# Side-chain substitutions in a minibinder against Spo0J

The site on Spo0J, a chromosome-partitioning protein from Actinomycetota, poses a problem of mixed chemistry. Its largely helical surface sets aromatic and aliphatic side chains among acidic residues and a cluster of arginines. A binder has to cover the nonpolar parts while leaving the nearby charges with either a partner or access to water.

Target sequence: MPVRIKDADDDQALELALVENIQRSDLNPIEEAYGYRRMMERRNLTQSEVAQAMSKGRSTVANALRLLELPEEAQQLLFEEKISAGHARAILSIPTKEGRQKLTDKLVAEKLTVREAEAIARLFSGKRNDAPTKKEPLPKTFKTVAKALKDVLHTPVKVKSSNGKNKIEIEFQDEEDLERLFEELIAAAS

The starting design is a 65-residue helical minibinder that meets the target with its second and third helices.

Starting sequence: QRRDYRRRARRMLRLLRAPDAPERLDFRREFRRFQSIMGELIADGDMDAARELRAAFMDALRRRR

Here is the predicted structure of the unmutated complex.
């Protein structure tokens, strides 16, 4: 019957057994990622240090850890082996969380090949079509208004035009500052 | 130091193995708990417990309709 070991030399032997057990396991990539992340957190290791300890390439460990950036449903699909690493890469190629979720939803509803998922990922990325406009010079009034608002609200204010929409950005530092801004705006509206 | 994640793993096994688990459990919420427990078991080298928990989770998912 195995006995728990706590001597310092036994800690080294246990660590080698841990590495060997993980290496011999038939873990799928998402399960490896769970383990790598926990090792990093418990032992304050970098990805490079985990890679060295596990005799893995640095990119192998980094790619595994990227799988944890997937939407939770996609992580579950990958764990269930209903999608492949290729599908996961397609999802992660989308820069926005919204786009990643949209492709994930489609993968939940349909079986797609990796090539189909990649094609859809390109459509959801939208980078080429996201900014069809040449920047117009901002009207002089935008700067004038932004300066006036900054003076009244005592916080940075920017007036921007993007994607055919005009926006006013008001910075606040915390919840108390937000409440102050709310009260000032409400008072001005009356 | 032995953490109570082994206790949490045994509790999850009981939940997953219950006859009504496929209909009763919120598998998205349970998956988050599963990931956490699996990470602890794998990082601790407890691969028998990790494989057992994985098998139970997969079995419960397969029993869903």
């Amino acid at each position: 019957m195995p006995v728990r070991i706590k001597d310092a030399d036994d800690d080294q032997a246990l660590e080698l057994a841990l590495v060997e057990n993980i290496q011999r396991s038939d873990l799928n990539p998402i399960e490896e990622a769970y383990g790598y992340r926990r090792m990093m957190e418990r032992r304050n290791l970098t990805q490079s240090e985990v890679a060295q300890a596990m005799s893995k390439g640095r990119s192998t460990v980094a790619n595994a850890l990227r799988l944890l950036e997937l939407p939770e449903e996609a992580q579950q699909l990958l764990f269930e082996e209903k999608i492949s690493a290729g599908h996961a890469r397609a999802i992660l190629s989308i820069p926005t969380k919204e786009g990643r979720q949209k492709l994930t939803d489609k993968l939940v509803a349909e079986k797609l090949t990796v090539r189909e998922a990649e094609a859809i990922a390109r459509l959801f990325s939208g980078k080429r079509n996201d900014a069809p406009t040449k920047k117009e010079p901002l009207p002089k009034t935008f700067k004038t208004v932004a300066k006036a608002l900054k003076d009244v609200l005592h916080t940075p204010v920017k007036v921007k035009s993007s994607n055919g929409k005009n926006k006013i950005e008001i910075e606040f530092q915390d919840e108390e500052d937000l409440e102050r801004l709310f009260e000032e705006l409400i008072a001005a509206a009356s | 130091q032995r953490r109570d994640y082994r206790r949490r793993a045994r509790r999850m096994l009981r939940l997953l193995r219950a006859p009504d688990a496929p209909e009763r459990l919120d598998f998205r919420r349970e998956f988050r708990r599963f990931q956490s427990i699996m990470g602890e078991l794998i990082a601790d080298g407890d691969m028998d417990a990790a494989r057992e928990l994985r098998a139970a989770f997969m079995d419960a998912l397969r029993r869903r309709r």

All structures and binding effects here are model predictions, and experiments might show something different. Each mutant is made from the working design, the best one so far, and compared with it. Substitutions are always in the binder.

Mutant 1. Ala43→Glu in helix 2 is combined with Arg51→Leu in helix 3. Ala43 rests against target Arg38, while Arg51 only grazes target Ser25 and Asp26. The mutant is predicted to bind worse, and both substitutions are dropped. It cannot be placed on the target with confidence, so its contacts are unknown. A glutamate near the target's arginines looks reasonable by charge, but it also needs more room than alanine. Either substitution could be responsible.

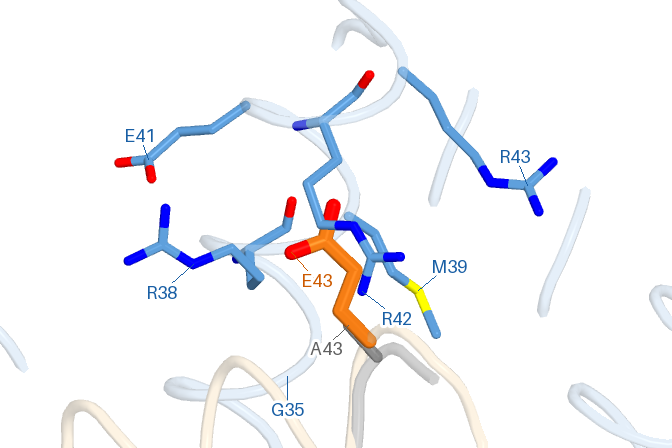
Ala43→Glu, with the mutant laid onto the earlier pose near target Arg38, Met39, Arg42 and Arg43; in all close-ups the old side chain is gray, the new one orange and the target's residues blue. Throughout, dashed lines are the polar contacts of just the one model drawn; the text goes by what most predictions agree on, which may be fewer bonds.

Mutant 2. Phe27→Trp enlarges an aromatic residue in helix 2 that makes only glancing contact with target Gln76. The modelled interface improves, and Trp27 enters the working design. The indole has no more than the same marginal contact with Gln76, and elsewhere binder Arg54 loses its salt bridge to target Asp26. The contacts do not explain the gain.

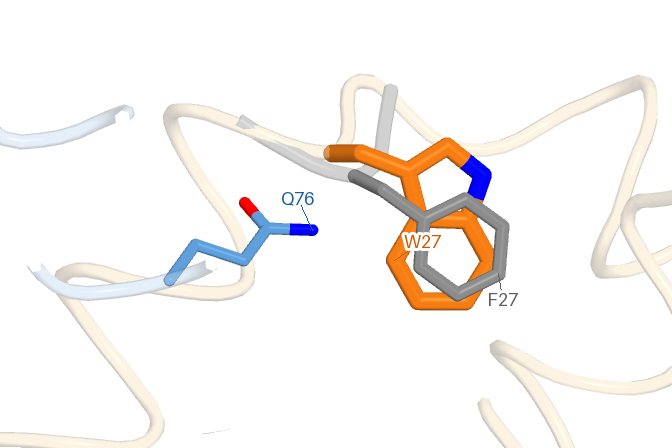
Phe27→Trp beside target Gln76.

Mutant 3. Gln35→Met replaces a helix 2 amide that hydrogen-bonds to target Tyr34 and Gln75 and lies against the Tyr34 side chain. The result is a large predicted gain, and Met35 is carried forward. The methionine packs against target Ile30, Glu31 and Tyr34, and binder Ala43 now also touches target Met39. This spot probably rewards nonpolar burial more than hydrogen bonding. An amide must shed water to make its bonds, whereas a flexible thioether is cheap to bury and can mould itself to an isoleucine and an aromatic ring.

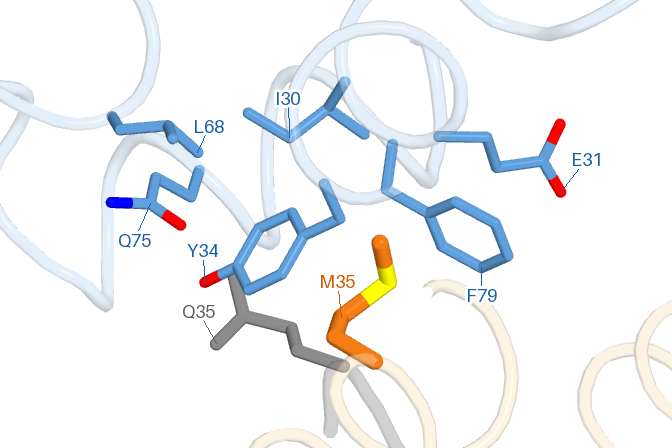
Gln35→Met among target Ile30, Glu31, Tyr34, Leu68, Gln75 and Phe79.

Mutant 4. Gly39→Ala adds a methyl group where helix 2 passes close to target Tyr34, Gly35 and Arg38 with hardly any contact. Predicted binding is essentially unchanged, so Gly39 stays. The methyl meets target Tyr34 and Arg38, but binder Ala43 loses touch with target Met39. Alanine normally suits a helix better than glycine does, and here that advantage and the added packing may be offset by a small disturbance of the neighbouring fit.

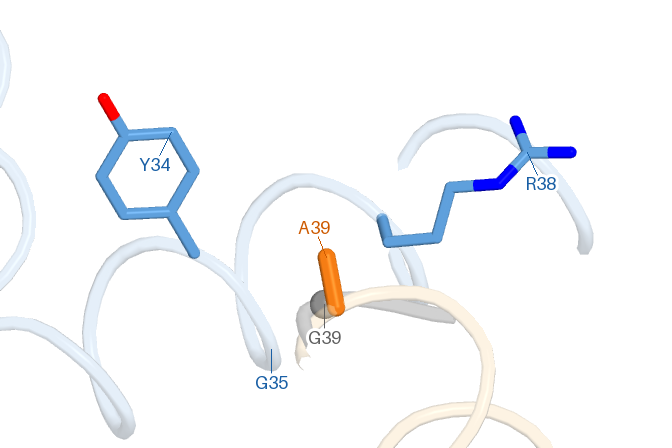
Gly39→Ala facing target Tyr34, Gly35 and Arg38.

Mutant 5. Phe57→Leu exchanges an aromatic side chain for an aliphatic one in helix 3, where the ring lies against target Phe79. This mutant is predicted to bind more weakly and is set aside. Leucine still reaches Phe79, so the contact partner alone does not account for the difference. The broader phenylalanine ring may cover the target's ring better, or give more support to the binder residues around it.

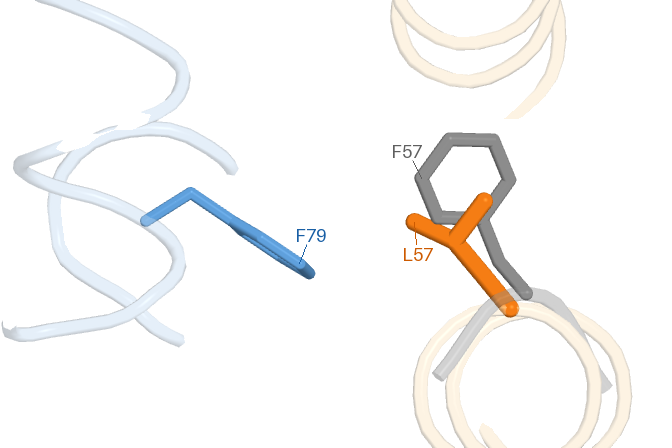
Phe57→Leu next to target Phe79.

Mutant 6. Phe31→Met alters a helix 2 residue that sits against target Gln75, Gln76 and Phe79. The modelled interface deteriorates, and Phe31 is retained. Methionine keeps Gln76 and Phe79 but trades Gln75 for Glu80. Nearby, binder Met35 leaves target Glu31 and touches Phe79, and binder Leu61 parts from target Glu80, which pairs with binder Arg64. A flat, rigid ring probably fits this stretch of target helix better than a flexible chain does.

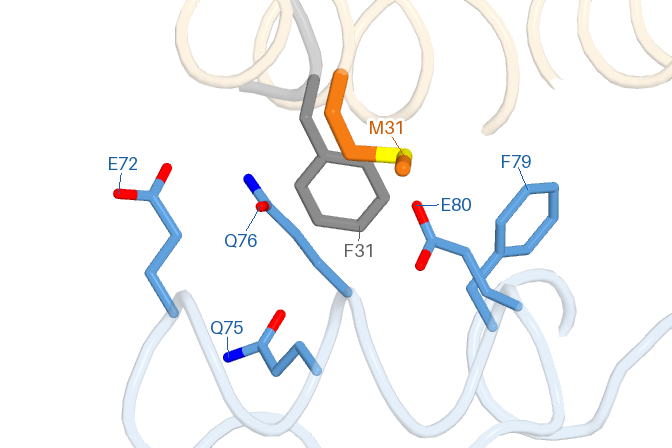
Phe31→Met near target Gln75, Gln76, Phe79 and Glu80.

Mutant 7. Arg2→Tyr changes a residue at the start of helix 1 that has no lasting contact with the target. The prediction is about the same as before, and the working design keeps Arg2. Tyrosine finds no steady partner either, as is reasonable for a position away from the interface.

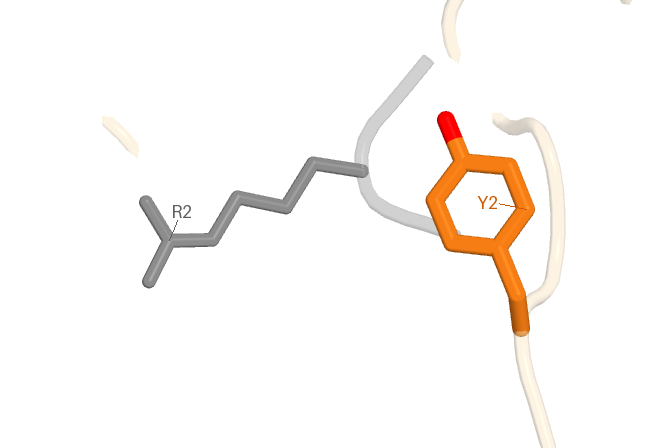
Arg2→Tyr, with the old binder laid onto the new pose and no target residue near enough to draw.

Mutant 8. Phe34→Asn and Gly39→Ile are made together in helix 2. Binder Phe34 leans on target Phe79, and Gly39 skims target Tyr34, Gly35 and Arg38. The pair brings a large predicted loss, and neither is kept. Asn34 has no steady contact, while Ile39 presses against the residues that glycine skimmed. The binder shifts on the target. Despite some new contacts, its Arg28, Met35 and Ile42 lose their packing against target Glu73, Ile30 and Leu27, respectively. The missing ring and a branched side chain wedged between helices are both plausible causes, and this mutant cannot separate them.

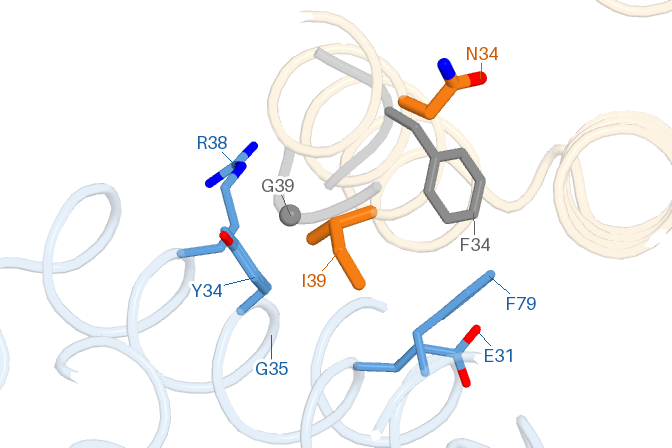
Gly39→Ile and Phe34→Asn with target Glu31, Tyr34, Gly35, Arg38 and Phe79.

Mutant 9. Ala43→Gln lengthens a side chain that nestles against target Arg38 and Met39, at a position whose backbone hydrogen-bonds to target Arg43. The mutant is predicted to bind much worse, so alanine remains. Glutamine touches target Arg38 and Arg42, but the Met39 contact and the backbone hydrogen bond are gone. A small residue probably lets the end of helix 2 approach closely enough to make both. The loss with the similarly sized glutamate in mutant 1 fits this reading, although that mutant carries a second substitution.

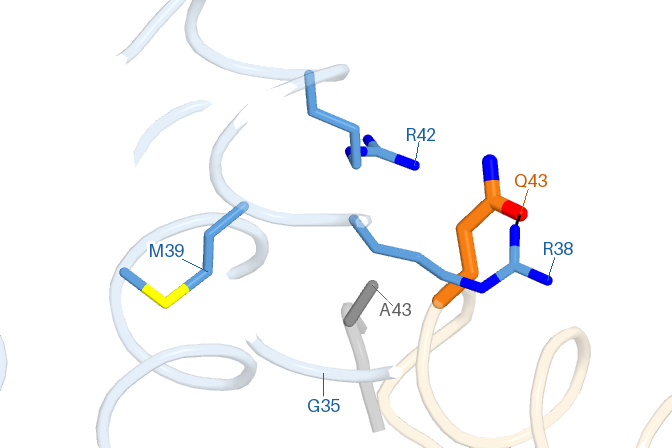
Ala43→Gln beside target Gly35, Arg38, Met39 and Arg42.

Mutant 10. Arg54→Gln removes a positive charge from helix 3. The arginine forms a salt bridge with target Glu31, hydrogen-bonds to the backbone of target Asp26 and touches target Phe79. There is no appreciable predicted change, and Arg54 stays. Glutamine preserves the bond to the Asp26 backbone, and it both hydrogen-bonds to Glu31 and packs against it. Among other adjustments, binder Met35 and Leu61 reach target Phe79, while binder Met47 leaves target Asn21. Hydrogen bonding seems able to stand in for the charge here.

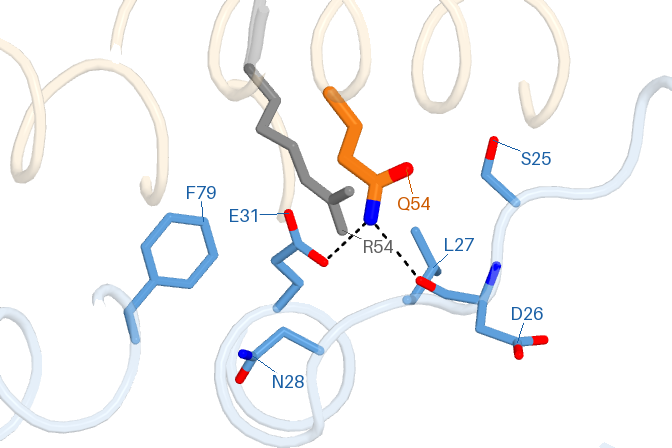
Arg54→Gln near target Asp26, Leu27, Glu31 and Phe79.

Mutant 11. Arg28→Tyr replaces a helix 2 residue that lies along target Glu73 and forms a salt bridge with it. The modelled interface deteriorates sharply, and the substitution is discarded. Tyrosine packs against target Glu73 and Gln76 but cannot supply the ion pair. With target Glu72 also close by, this acidic patch probably favors a positive charge over extra surface contact.

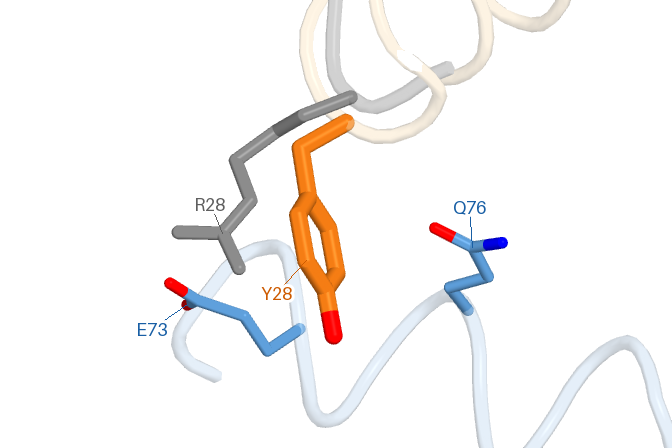
Arg28→Tyr by target Glu73 and Gln76.

Mutant 12. Phe31→Leu is paired with Leu61→Lys. Phe31 spans target Gln75, Gln76 and Phe79, and Leu61, in helix 3, touches target Glu80. Binding is predicted to be much weaker, and the working design is unchanged. Leu31 holds on to Gln76 alone, while Lys61 forms a salt bridge with Glu80. The reduced packing at position 31 echoes mutant 6, but the lysine may also contribute to the loss, since a new ion pair need not repay the removal of a nonpolar side chain.

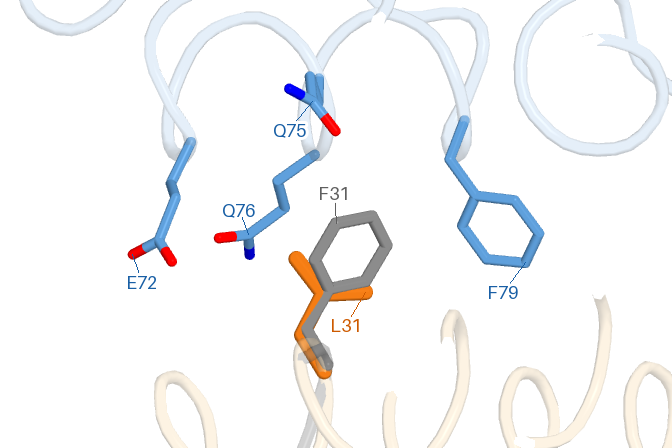
Phe31→Leu with target Glu72, Gln75, Gln76 and Phe79.

Mutant 13. Met38→Gln puts an amide in place of a helix 2 thioether that rests on target Glu31. A large predicted loss follows, so Met38 is kept. Glutamine does hydrogen-bond to Glu31, but binder Ile42 loses its contacts with target Glu31 and Gly35, and binder Ala43 loses target Met39. New contacts from binder Leu61 and Arg64 do not make up for this. As at position 35, methionine fares better than glutamine, here perhaps because it supports the nonpolar packing along the rest of helix 2.

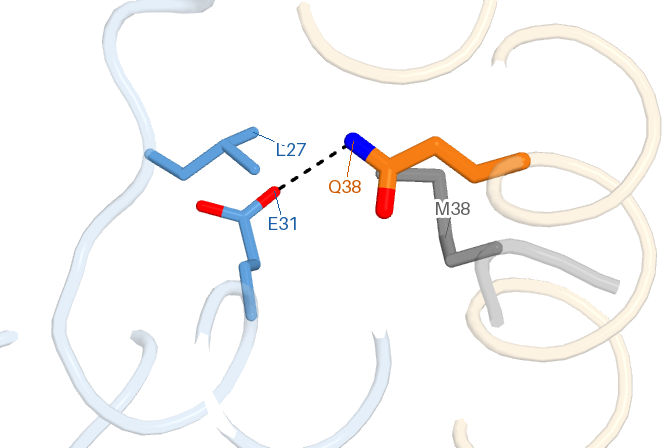
Met38→Gln near target Leu27 and Glu31.

Mutant 14. Phe31→Ala removes the ring that contacts target Gln75, Gln76 and Phe79, leaving a methyl group. The mutant is predicted to bind far worse and is not taken further. No reliable bound arrangement emerges, so there are no new contacts to describe. Together with the methionine and leucine mutants, this suggests that the ring at position 31 helps anchor the binder.

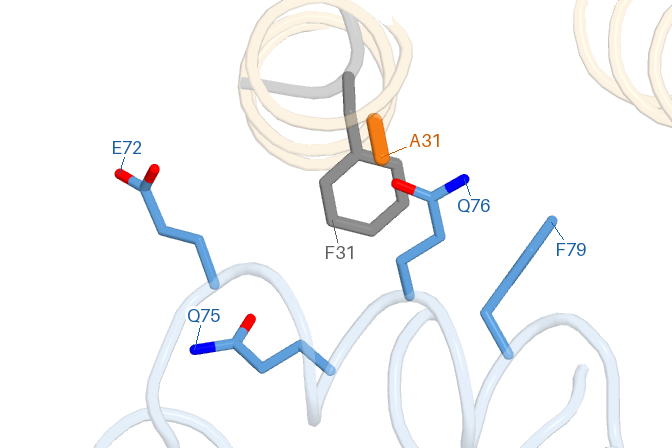
Phe31→Ala with target Glu72, Gln75, Gln76 and Phe79.

Mutant 15. Phe34→Tyr in helix 2 comes with Met58→Ile in helix 3. Both original residues touch target Phe79. This mutant is predicted to bind more tightly and becomes the working design. Both new side chains keep the Phe79 contact, and binder Tyr34 also packs against target Glu31 and hydrogen-bonds to it. Binder Met35 and Leu61 join the cluster around Phe79, binder Arg64 pairs with target Glu80, and binder Met38 no longer touches Glu31. Tyrosine plausibly suits a spot between a ring and a carboxylate, though this mutant alone cannot divide the credit between the substitutions.

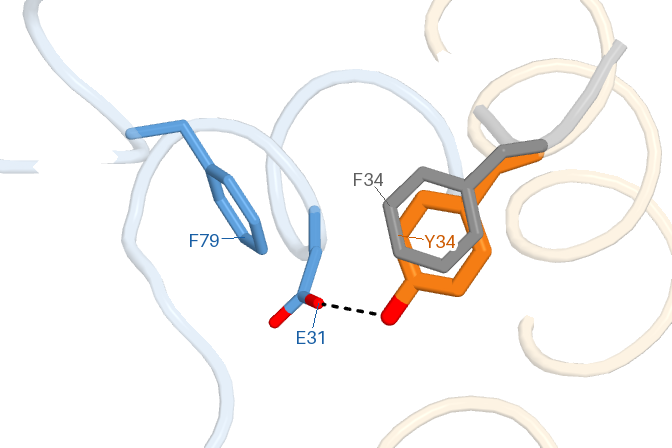
Phe34→Tyr with target Glu31 and Phe79.

Mutant 16. Gly39→Ser introduces a small polar side chain where glycine barely meets target Tyr34, Gly35 and Arg38. The outcome is a predicted loss, and glycine stays. Serine packs against target Tyr34 and Arg38. Binder Ala43 moves from target Met39 to Arg42, binder Ile42 loses target Glu31, and the backbone of binder Gly45 gains a hydrogen bond to target Asn21. The gap seems to accept alanine's methyl, but a hydroxyl with no evident partner may be costly to bury. Limited room would also fit the isoleucine in mutant 8.

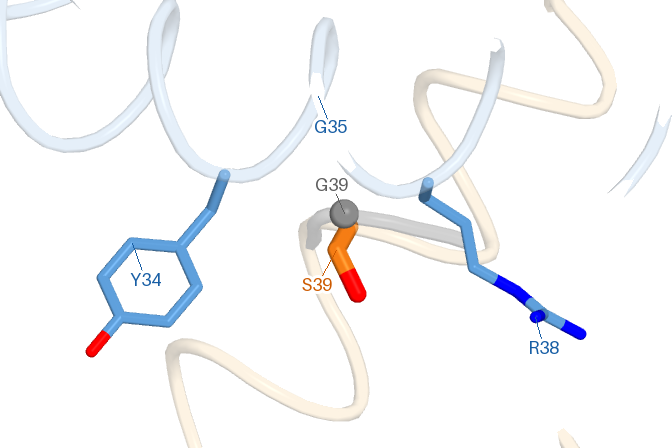
Gly39→Ser facing target Tyr34, Gly35 and Arg38.

Mutant 17. Tyr34→Phe removes the hydroxyl from the binder residue that hydrogen-bonds to target Glu31 and packs against Glu31 and Phe79. Ile58 remains in place. The modelled interface deteriorates markedly, so Tyr34 is retained. Phenylalanine touches only Phe79. Binder Met38 regains target Glu31, and binder Met35 loses target Phe79. This comparison isolates the hydroxyl and points to its bond with Glu31 as the likely source of the gain in mutant 15. Ile58 shows no benefit without it.

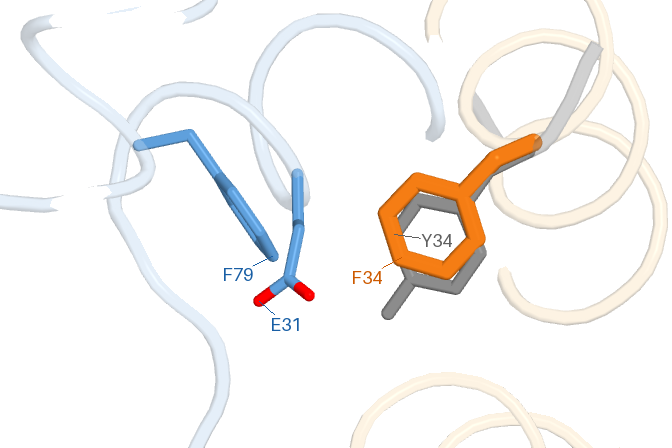
Tyr34→Phe with target Glu31 and Phe79.

The best design overall is mutant 15, which carries Phe27→Trp, Phe34→Tyr, Gln35→Met and Met58→Ile. It is predicted to bind far better than the starting design, and its interface is modelled with confidence.

Final sequence: QRRDYRRRARRMLRLLRAPDAPERLDWRREFRRYMSIMGELIADGDMDAARELRAAFIDALRRRR

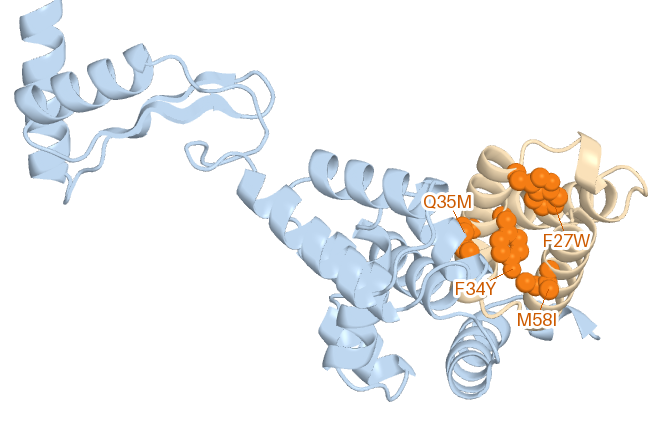
The whole final complex, with the target in pale blue, the binder in pale orange and the side chains that differ from the start as orange spheres.

For this target, the predictions favor a nonpolar cluster around target Phe79, formed by binder Phe31, Tyr34, Met35, Phe57, Ile58 and Leu61. Phenylalanine is preferred to the nonaromatic replacements tried at positions 31 and 57. Position 34 is best served by tyrosine, whose ring meets Phe79 while its hydroxyl reaches target Glu31. Methionine is favored over glutamine at position 35, where it covers target Ile30 and Tyr34, and also at position 38. Tryptophan is favored at position 27 for reasons the contacts leave unclear.

Around this core, the predictions favor a positive charge at binder position 28, opposite target Glu73, while position 54 accepts either arginine or glutamine as a partner for target Glu31. Binder Arg32 pairs with target Glu72, and binder Glu40 and Asp44 meet the target's arginine cluster, though these pairings are untested by substitution. Where helix 2 passes target Arg38, small residues fare best: glycine or alanine at position 39 and alanine at position 43. The changes to avoid are those that crowd this close approach, remove the aromatic rings, or give up nonpolar packing just to add a polar contact.